Student: The target is a bacterial RNA polymerase ECF-type sigma factor: MMVNKKEQFIRTIDEHKKIIYKIVNSYCQNKEDRKDLEQEIIIQLWNSFDNYNSDYKYSTWMYRIALNVAISFYRKEKNGLLKMTFIMKNLFLK

The starting antibody Fv, with each chain numbered sequentially, is: VH: EVQLQQSGPELVKPGASVKMSCKASGYTSRFYRMHWNKQSHGKSLEWIGYIVASYGNTGYNHKFKGKATLTVDKSSSTAYMDVRTLTSEDSAVYYCGRTRSGIIMYWGQGTTLTVSS VL: DVLMTQTPLSLPVSLGDQASISCRSSQTLSSLPWIHNLEWYLQKPGQSPKLLIYKVSNRASGVPDRFSGSGSGTDFTLKISRVEAEDLGVYYCFQHFLNTYTFGGGTKLEIK

This is the structural model for those sequences.
Amino acid sequence: MMVNKKEQFIRTIDEHKKIIYKIVNSYCQNKEDRKDLEQEIIIQLWNSFDNYNSDYKYSTWMYRIALNVAISFYRKEKNGLLKMTFIMKNLFLK
Amino acid sequence: EVQLQQSGPELVKPGASVKMSCKASGYTSRFYRMHWNKQSHGKSLEWIGYIVASYGNTGYNHKFKGKATLTVDKSSSTAYMDVRTLTSEDSAVYYCGRTRSGIIMYWGQGTTLTVSS
Amino acid sequence: DVLMTQTPLSLPVSLGDQASISCRSSQTLSSLPWIHNLEWYLQKPGQSPKLLIYKVSNRASGVPDRFSGSGSGTDFTLKISRVEAEDLGVYYCFQHFLNTYTFGGGTKLEIK
Repeated sequence: MMVNKKEQFIRTIDEHKKIIYKIVNSYCQNKEDRKDLEQEIIIQLWNSFDNYNSDYKYSTWMYRIALNVAISFYRKEKNGLLKMTFIMKNLFLK
Repeated sequence: EVQLQQSGPELVKPGASVKMSCKASGYTSRFYRMHWNKQSHGKSLEWIGYIVASYGNTGYNHKFKGKATLTVDKSSSTAYMDVRTLTSEDSAVYYCGRTRSGIIMYWGQGTTLTVSS
Repeated sequence: DVLMTQTPLSLPVSLGDQASISCRSSQTLSSLPWIHNLEWYLQKPGQSPKLLIYKVSNRASGVPDRFSGSGSGTDFTLKISRVEAEDLGVYYCFQHFLNTYTFGGGTKLEIK
């Protein structure tokens, strides 16, 4: 009852932050771009936090959003179609 | 070296809209935020919002939501801010600021907007 | 919304003095710097702002070591160990939490 939405969000991110690092490192080699991609993932997670469906684990929810942002990032880059195809193949072959 | 060149000064009447620009040149990172800030004469800096250049997502200060609209043209490396329904309270210098590693590192020279009858 | 209270509003000094500027947030910074962070900017007369300190305590490239930042939680401090003429201007703290950013009210550093 004492935990507010912002505190709950921060704790959830801190508990599962390795998911974000793993996805960012898989899709982005430039260290400065990684920092900006991480920040965008966090913002999109925050924007969707009120819509979190408790039928899913936080880790699943975070993975889905982080992946969608990372894929969208590669689609927006120069040569994004080629990079997107490579990323999608790696995701499906697992 | 990143340089940000903003559009020239604007003198406009109340009720009009203005669209100012901020063109980035030099080092080109594809994934950065362009922030916009307001400074009324003799007053403090005030954050308006940002746009993610590669992605188009925006974040706004609630005070400016509906007042300012941020857009980007990636082909020309130019960010735009449209300020609508101008009043004398909108008279200010407006700065663009580009991030590197999530931190505003590069600033434009400012665009002076004067709203006068 | 997050409020940033910056004190003092005006700080008259003699050259060579130590100067100290405080910034207090209405919201506690977290341990996750991409969620919550604090920067310091200097705006010299007639110029655009320039970055001095990022992530509370890291000096930007080219910033002299007489500038230092510190703080945690809600309270942050910028110190100048020996004020020089080129240090004059208005100092701003700048905090962000997620997609929301807030400037402090500014501190004008000026010669007595």

Tutor: None of these binders has been made or tested, so all structures and binding effects are predictions.

Student: Light-chain His96 only grazes target Gln39. Does His96Phe weaken the interaction?

Tutor: No, it is predicted to tighten, and this mutant becomes the reference. Phenylalanine rests against target Gln39 and Ile43, probably giving that isoleucine a better nonpolar partner.

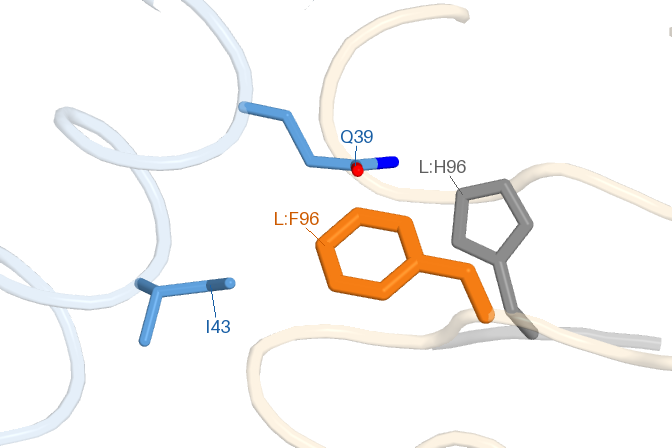
Light-chain His96Phe beside target Gln39 and Ile43, with the old side chain gray, the new one orange and target residues blue. The close-ups each come from a single predicted structure, whose polar contacts are dashed; the text follows the consensus of the predictions, so the two can differ.

Student: Heavy-chain Tyr50 hydrogen-bonds to target Glu40 and lies against it and Ile43. Is the binder improved by Tyr50Leu?

Tutor: It appears not; predicted binding worsens. Leucine makes no lasting contact, presumably because it is shorter and has no hydroxyl for the carboxylate.

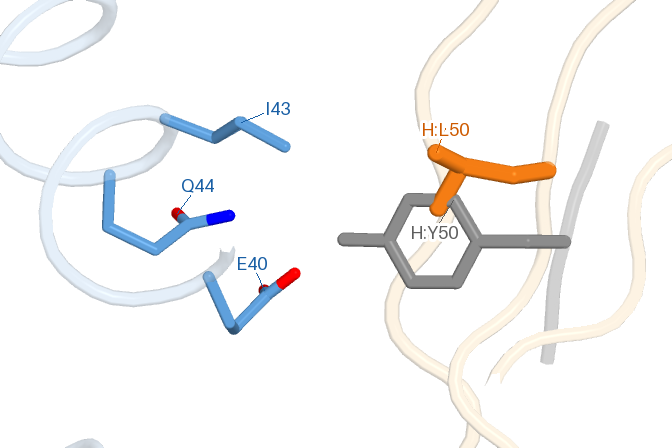
Heavy-chain Tyr50Leu with target Glu40, Ile43 and Gln44.

Student: Heavy-chain Phe31 touches target Asp33, Asp36, Leu37 and Phe73, and light-chain Phe96 touches Gln39 and Ile43. Would you expect heavy-chain Phe31Tyr + light-chain Phe96Ile to help?

Tutor: No, modelled engagement seems unaffected. Tyr31 meets target Asp33, Phe73 and Glu77 and hydrogen-bonds to the Phe73 backbone, while Ile96 loses contact. A gain may offset a loss.

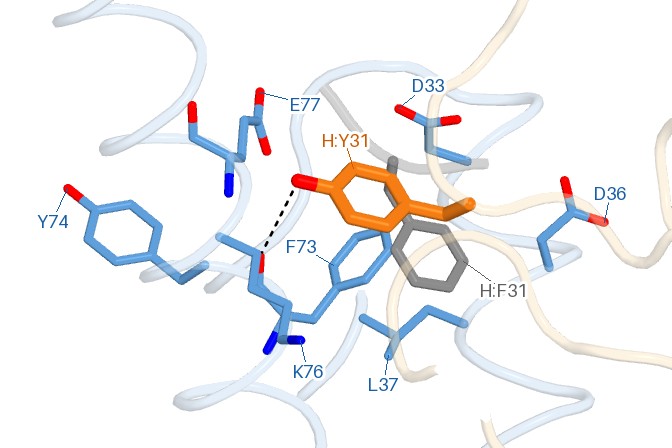
Heavy-chain Phe31Tyr with target Asp33, Asp36, Leu37, Phe73 and Glu77.

Student: Light-chain Leu32 sits against target Ile10 and Asp14. Which way does binding move with Leu32Ile?

Tutor: Neither way, in the prediction. Isoleucine keeps only the contact with target Asp14, suggesting that the exact fit here matters little.

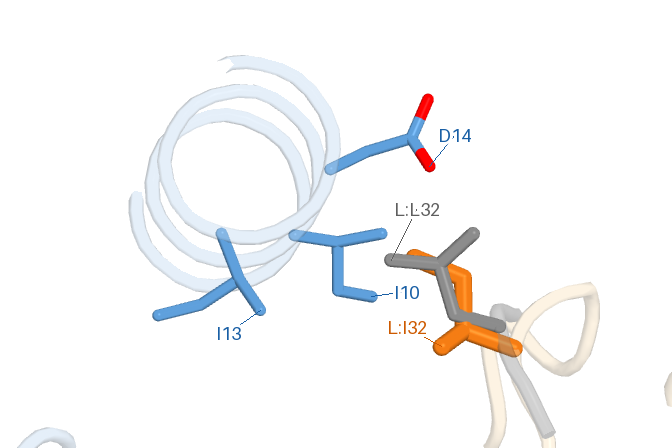
Light-chain Leu32Ile with target Ile10, Ile13 and Asp14.

Student: Heavy-chain Ser29 hydrogen-bonds to target Asp33. Is binding stronger or weaker with Ser29Arg?

Tutor: About equal, as computed. Arginine forms salt bridges with target Glu32 and Asp33, but these may barely repay the cost of shedding water from the charges.

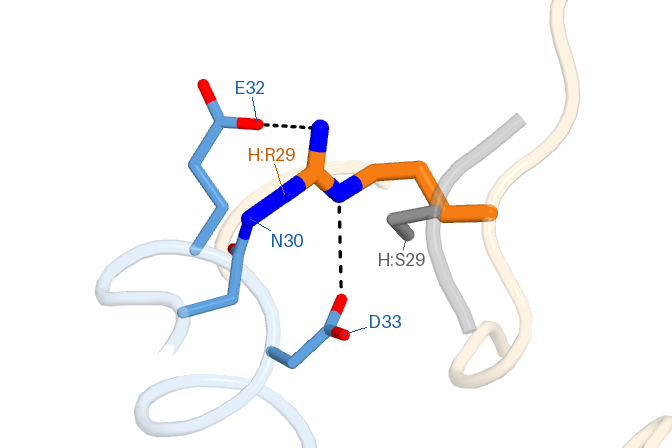
Heavy-chain Ser29Arg with target Asn30, Glu32 and Asp33.

Student: Does heavy-chain Ser29Ala, at that same partner of target Asp33, weaken the interaction?

Tutor: No, the predicted interaction is essentially unaffected. Alanine only brushes target Asp33, so the serine's hydrogen bond seems dispensable.

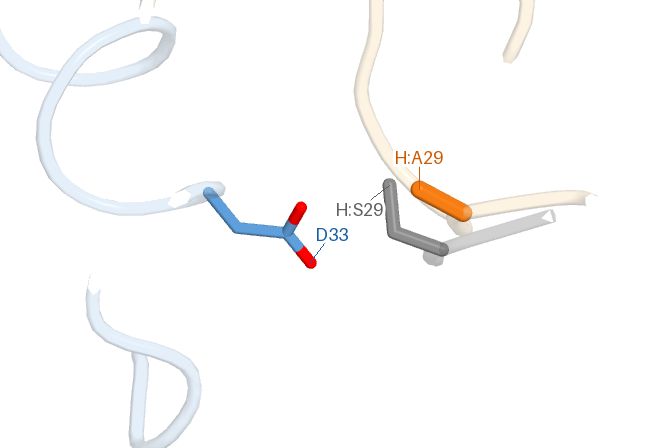
Heavy-chain Ser29Ala with target Asp33.

Student: Heavy-chain Phe31 still touches target Asp33, Asp36, Leu37 and Phe73, and light-chain Tyr101 hydrogen-bonds to Gln39. Is heavy-chain Phe31Ile + light-chain Tyr101Phe an improvement?

Tutor: It appears so in the model, and this becomes the reference. Ile31 trades target Leu37 for Tyr74, while Phe101 settles against Gln39 and Ile43. Extra nonpolar cover on Ile43 may help, though this mutant alone cannot separate the changes.

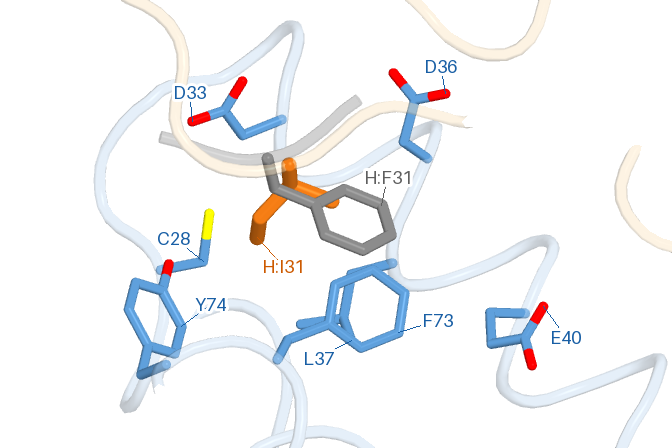
Heavy-chain Phe31Ile with target Asp33, Asp36, Leu37, Phe73 and Tyr74.

Student: Heavy-chain Ser54 skims target Ser72 and Phe73, and light-chain Phe101 meets Gln39 and Ile43. Should heavy-chain Ser54Ala + light-chain Phe101Tyr help engagement?

Tutor: No, it is expected to hinder it. The Ala54 backbone hydrogen-bonds to target Lys76, and Tyr101 bonds to Gln39 again but leaves Ile43. That fits a preference for phenylalanine there, although Ala54 may share the blame.

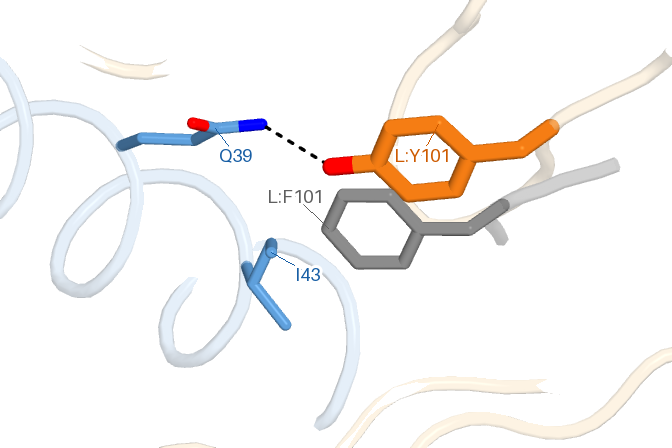
Light-chain Phe101Tyr with target Gln39 and Ile43.

Student: Heavy-chain Tyr50 contacts target Glu40 and Ile43. Heavy-chain Ser101 touches Glu32 and Lys35, its backbone bonding to Asp36. Where does Tyr50Asn + Ser101His take binding?

Tutor: Downward: predicted binding deteriorates. His101 keeps those contacts and adds a hydrogen bond to target Glu32, but Asn50 has no stable partner. Losing the tyrosine is the likelier cause, though it is not isolated here.

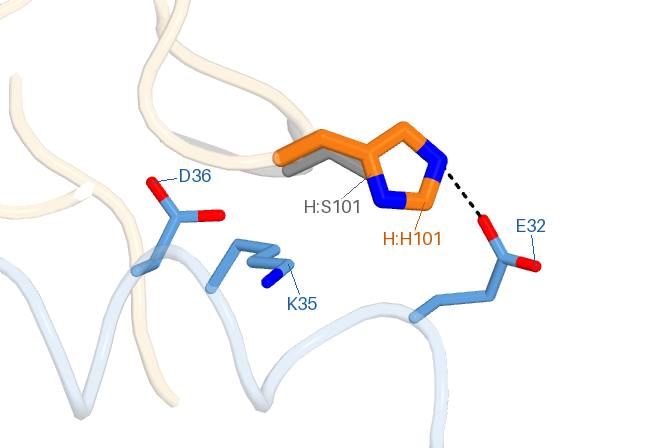
Heavy-chain Ser101His with target Glu32, Lys35 and Asp36.

Student: Heavy-chain Ile31 lies against target Asp33, Asp36, Phe73 and Tyr74. Is Ile31Phe stronger or weaker?

Tutor: Neither; they are predicted to bind about equally. Phenylalanine exchanges target Tyr74 for Leu37. Since this reversal costs nothing evident, the earlier paired gain probably comes from light-chain Tyr101Phe.

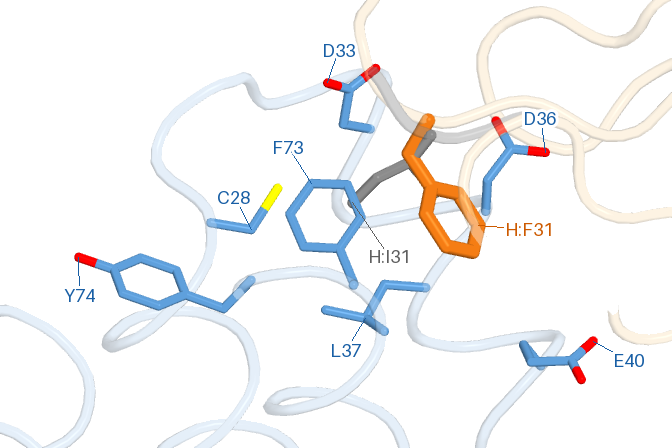
Heavy-chain Ile31Phe with target Asp33, Asp36, Leu37, Phe73 and Tyr74.

Student: Heavy-chain Ser29 bonds to target Asp33, and heavy-chain Ser101 contacts Glu32, Lys35 and Asp36. Does Ser29Arg + Ser101Gly weaken the interaction?

Tutor: No, modelled binding is essentially unchanged. Arg29 hardly meets target Asp33 this time. Gly101 loses the contacts with Glu32 and Lys35 but keeps the backbone bond to Asp36, which may be what matters.

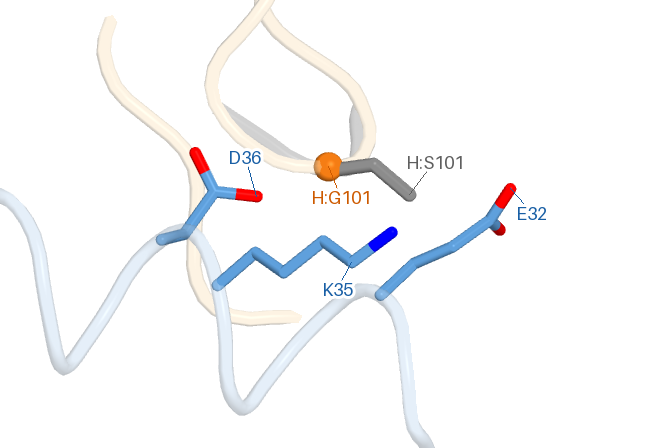
Heavy-chain Ser101Gly with target Glu32, Lys35 and Asp36.

Student: Light-chain Phe96 and Phe101 both rest on target Gln39 and Ile43. Is the binder improved by Phe96Pro + Phe101Thr?

Tutor: It appears not; computed binding worsens. Neither replacement holds contact with the target, probably because both are too short to cover that patch.

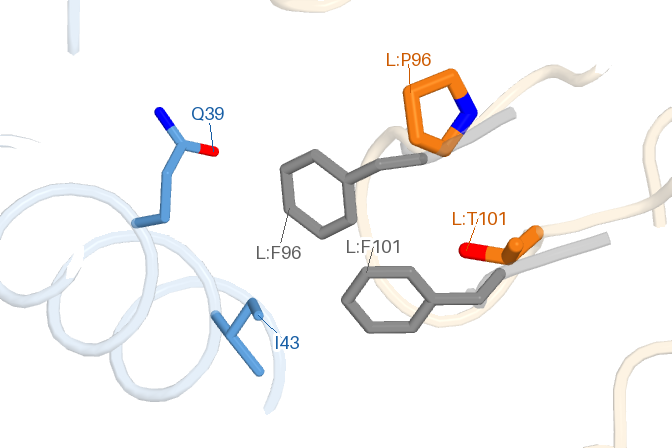
Light-chain Phe96Pro + Phe101Thr with target Gln39 and Ile43.

Student: Heavy-chain Ser101 contacts target Glu32, Lys35 and Asp36. Light-chain Trp34 spans Ile13, Lys17, Ile20, Tyr21, Glu38 and Ile42. Would you expect heavy-chain Ser101Ala + light-chain Trp34Leu to help?

Tutor: Yes, the prediction says it should, and this becomes the reference. Ala101 preserves the serine's contacts, while Leu34 keeps target Ile13, Tyr21, Glu38 and Ile42. Light-chain Leu32, Phe97 and Asn99 gain contact with target Ile13, Ile10 and Ile43, respectively. The smaller leucine may let the loops seat better, but neither change can be credited alone.

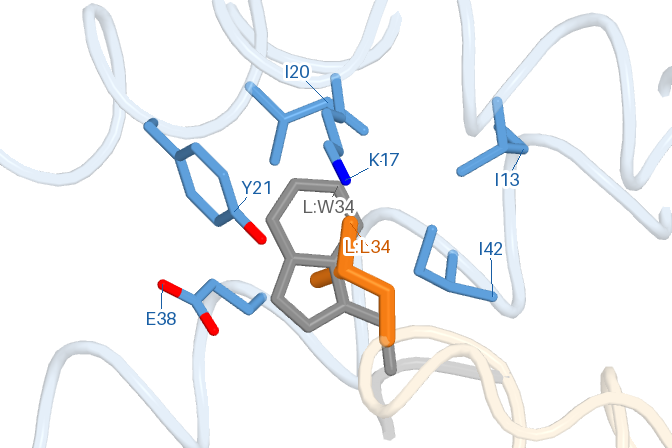
Light-chain Trp34Leu with target Ile13, Lys17, Ile20, Tyr21, Glu38 and Ile42.

Student: The heavy-chain Gly102 backbone bonds to target Asp36. Light-chain Asn99 touches Ile43 and Trp46 and bonds to Asn47. Which way does heavy-chain Gly102Ala + light-chain Asn99Ser move binding?

Tutor: No shift is predicted. Ala102 keeps the backbone bond and nestles against target Lys35, Asp36 and Gln39, while Ser99 loses only the Asn47 bond. The effects may be small or may cancel.

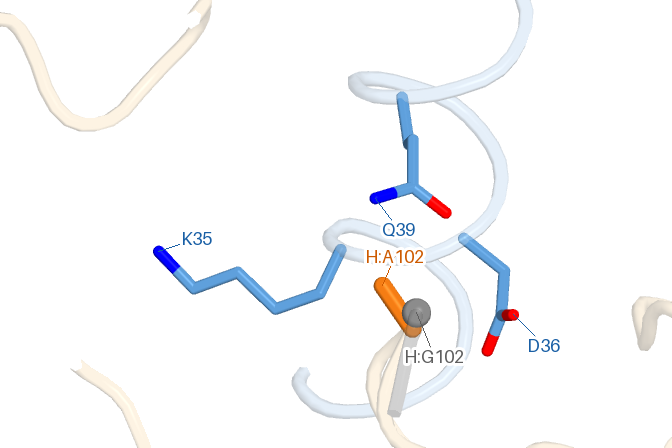
Heavy-chain Gly102Ala with target Lys35, Asp36 and Gln39.

Student: Heavy-chain Tyr55 leans on target Ser72 and Phe73. Stronger or weaker with Tyr55Asn?

Tutor: About equal in the model. Asparagine leaves target Phe73 but hydrogen-bonds to Ser72, so a ring seems optional here.

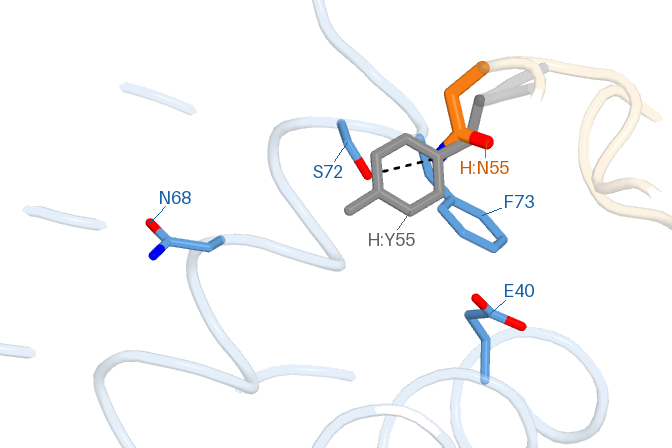
Heavy-chain Tyr55Asn with target Glu40, Ser72 and Phe73.

Student: Heavy-chain Gly102 still offers its backbone to target Asp36. Does Gly102Pro weaken the interaction?

Tutor: Yes, it is predicted to weaken it greatly. Proline only grazes target Gln39 and the Asp36 bond disappears, as do heavy-chain Arg33's bond to the Asp36 backbone and heavy-chain Tyr50's to Glu40. Unlike glycine or alanine, proline has no backbone NH to donate, and its rigid ring probably distorts the loop too.

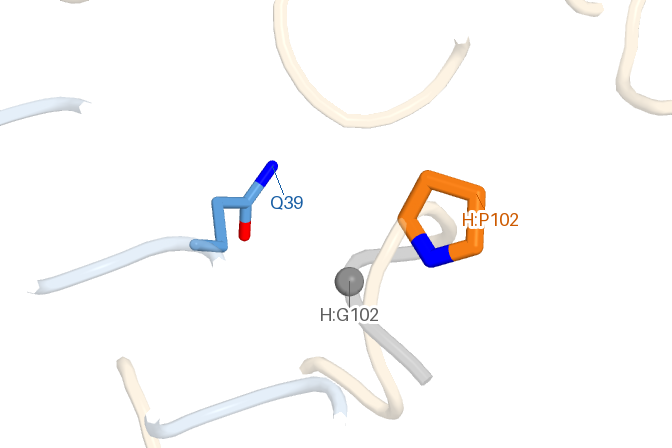
Heavy-chain Gly102Pro near target Gln39, with the old binder overlaid on the new pose.

Student: Heavy-chain Tyr50 contacts target Glu40 and Ile43, and light-chain Ile35 touches Ile10 and Ile42. Is heavy-chain Tyr50Leu + light-chain Ile35Thr an improvement?

Tutor: It appears not; predicted binding stays about level. Leu50 again loses contact, while Thr35 keeps its neighbours and adds target Ile13. Light-chain Leu32 and Leu98 also reach target Ile10. These gains may compensate, or the tyrosine may matter less in this reference.

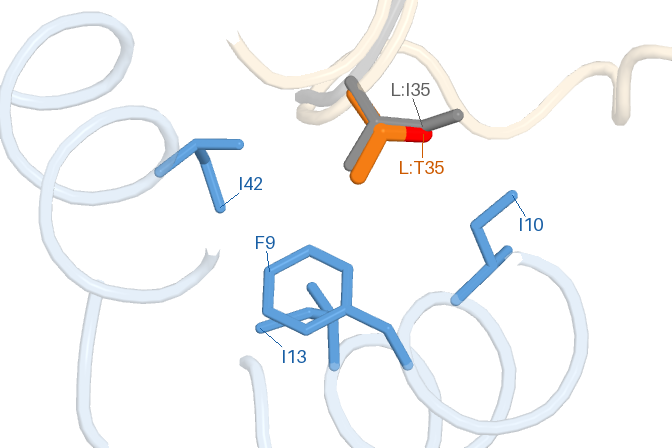
Light-chain Ile35Thr with target Phe9, Ile10, Ile13 and Ile42.

Student: Which design is best overall?

Tutor: The current reference, carrying heavy-chain Phe31Ile + Ser101Ala and light-chain Trp34Leu + His96Phe + Tyr101Phe. It is predicted to bind far better than the start, with a confidently modelled interface.

Its sequence is: VH: EVQLQQSGPELVKPGASVKMSCKASGYTSRIYRMHWNKQSHGKSLEWIGYIVASYGNTGYNHKFKGKATLTVDKSSSTAYMDVRTLTSEDSAVYYCGRTRAGIIMYWGQGTTLTVSS VL: DVLMTQTPLSLPVSLGDQASISCRSSQTLSSLPLIHNLEWYLQKPGQSPKLLIYKVSNRASGVPDRFSGSGSGTDFTLKISRVEAEDLGVYYCFQFFLNTFTFGGGTKLEIK

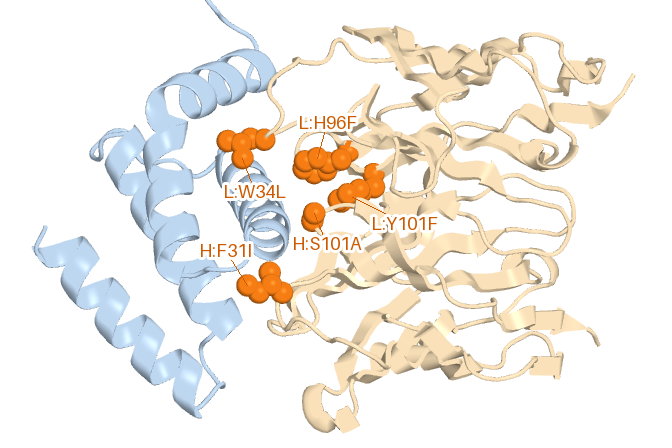
The final complex, with the target pale blue, the binder pale orange and side chains that differ from the start as orange spheres.

Student: What does this target want from a binder?

Tutor: The predictions favor nonpolar cover over target Gln39 and Ile43, best supplied here by phenylalanines at light-chain 96 and 101. They also favor hydrophobic contact around target Ile10, Ile13, Tyr21 and Ile42, where leucine suffices at light-chain 34, at least alongside heavy-chain Ala101.

The acidic patch calls for hydrogen-bond donors. Target Asp36 takes backbone bonds from heavy-chain 101 and 102, where small residues serve, and pairs with heavy-chain Arg33, which also reaches Glu40 and is never varied. Tyrosine at heavy-chain 50 is the safer partner for target Glu40. Heavy-chain 29, 31 and 55 and light-chain 32 tolerate the alternatives tried, and extra salt bridges from heavy-chain 29 bring no predicted gain.

The models argue against shrinking both light-chain phenylalanines, against removing heavy-chain Tyr50 without compensation and, most strongly, against proline at heavy-chain 102.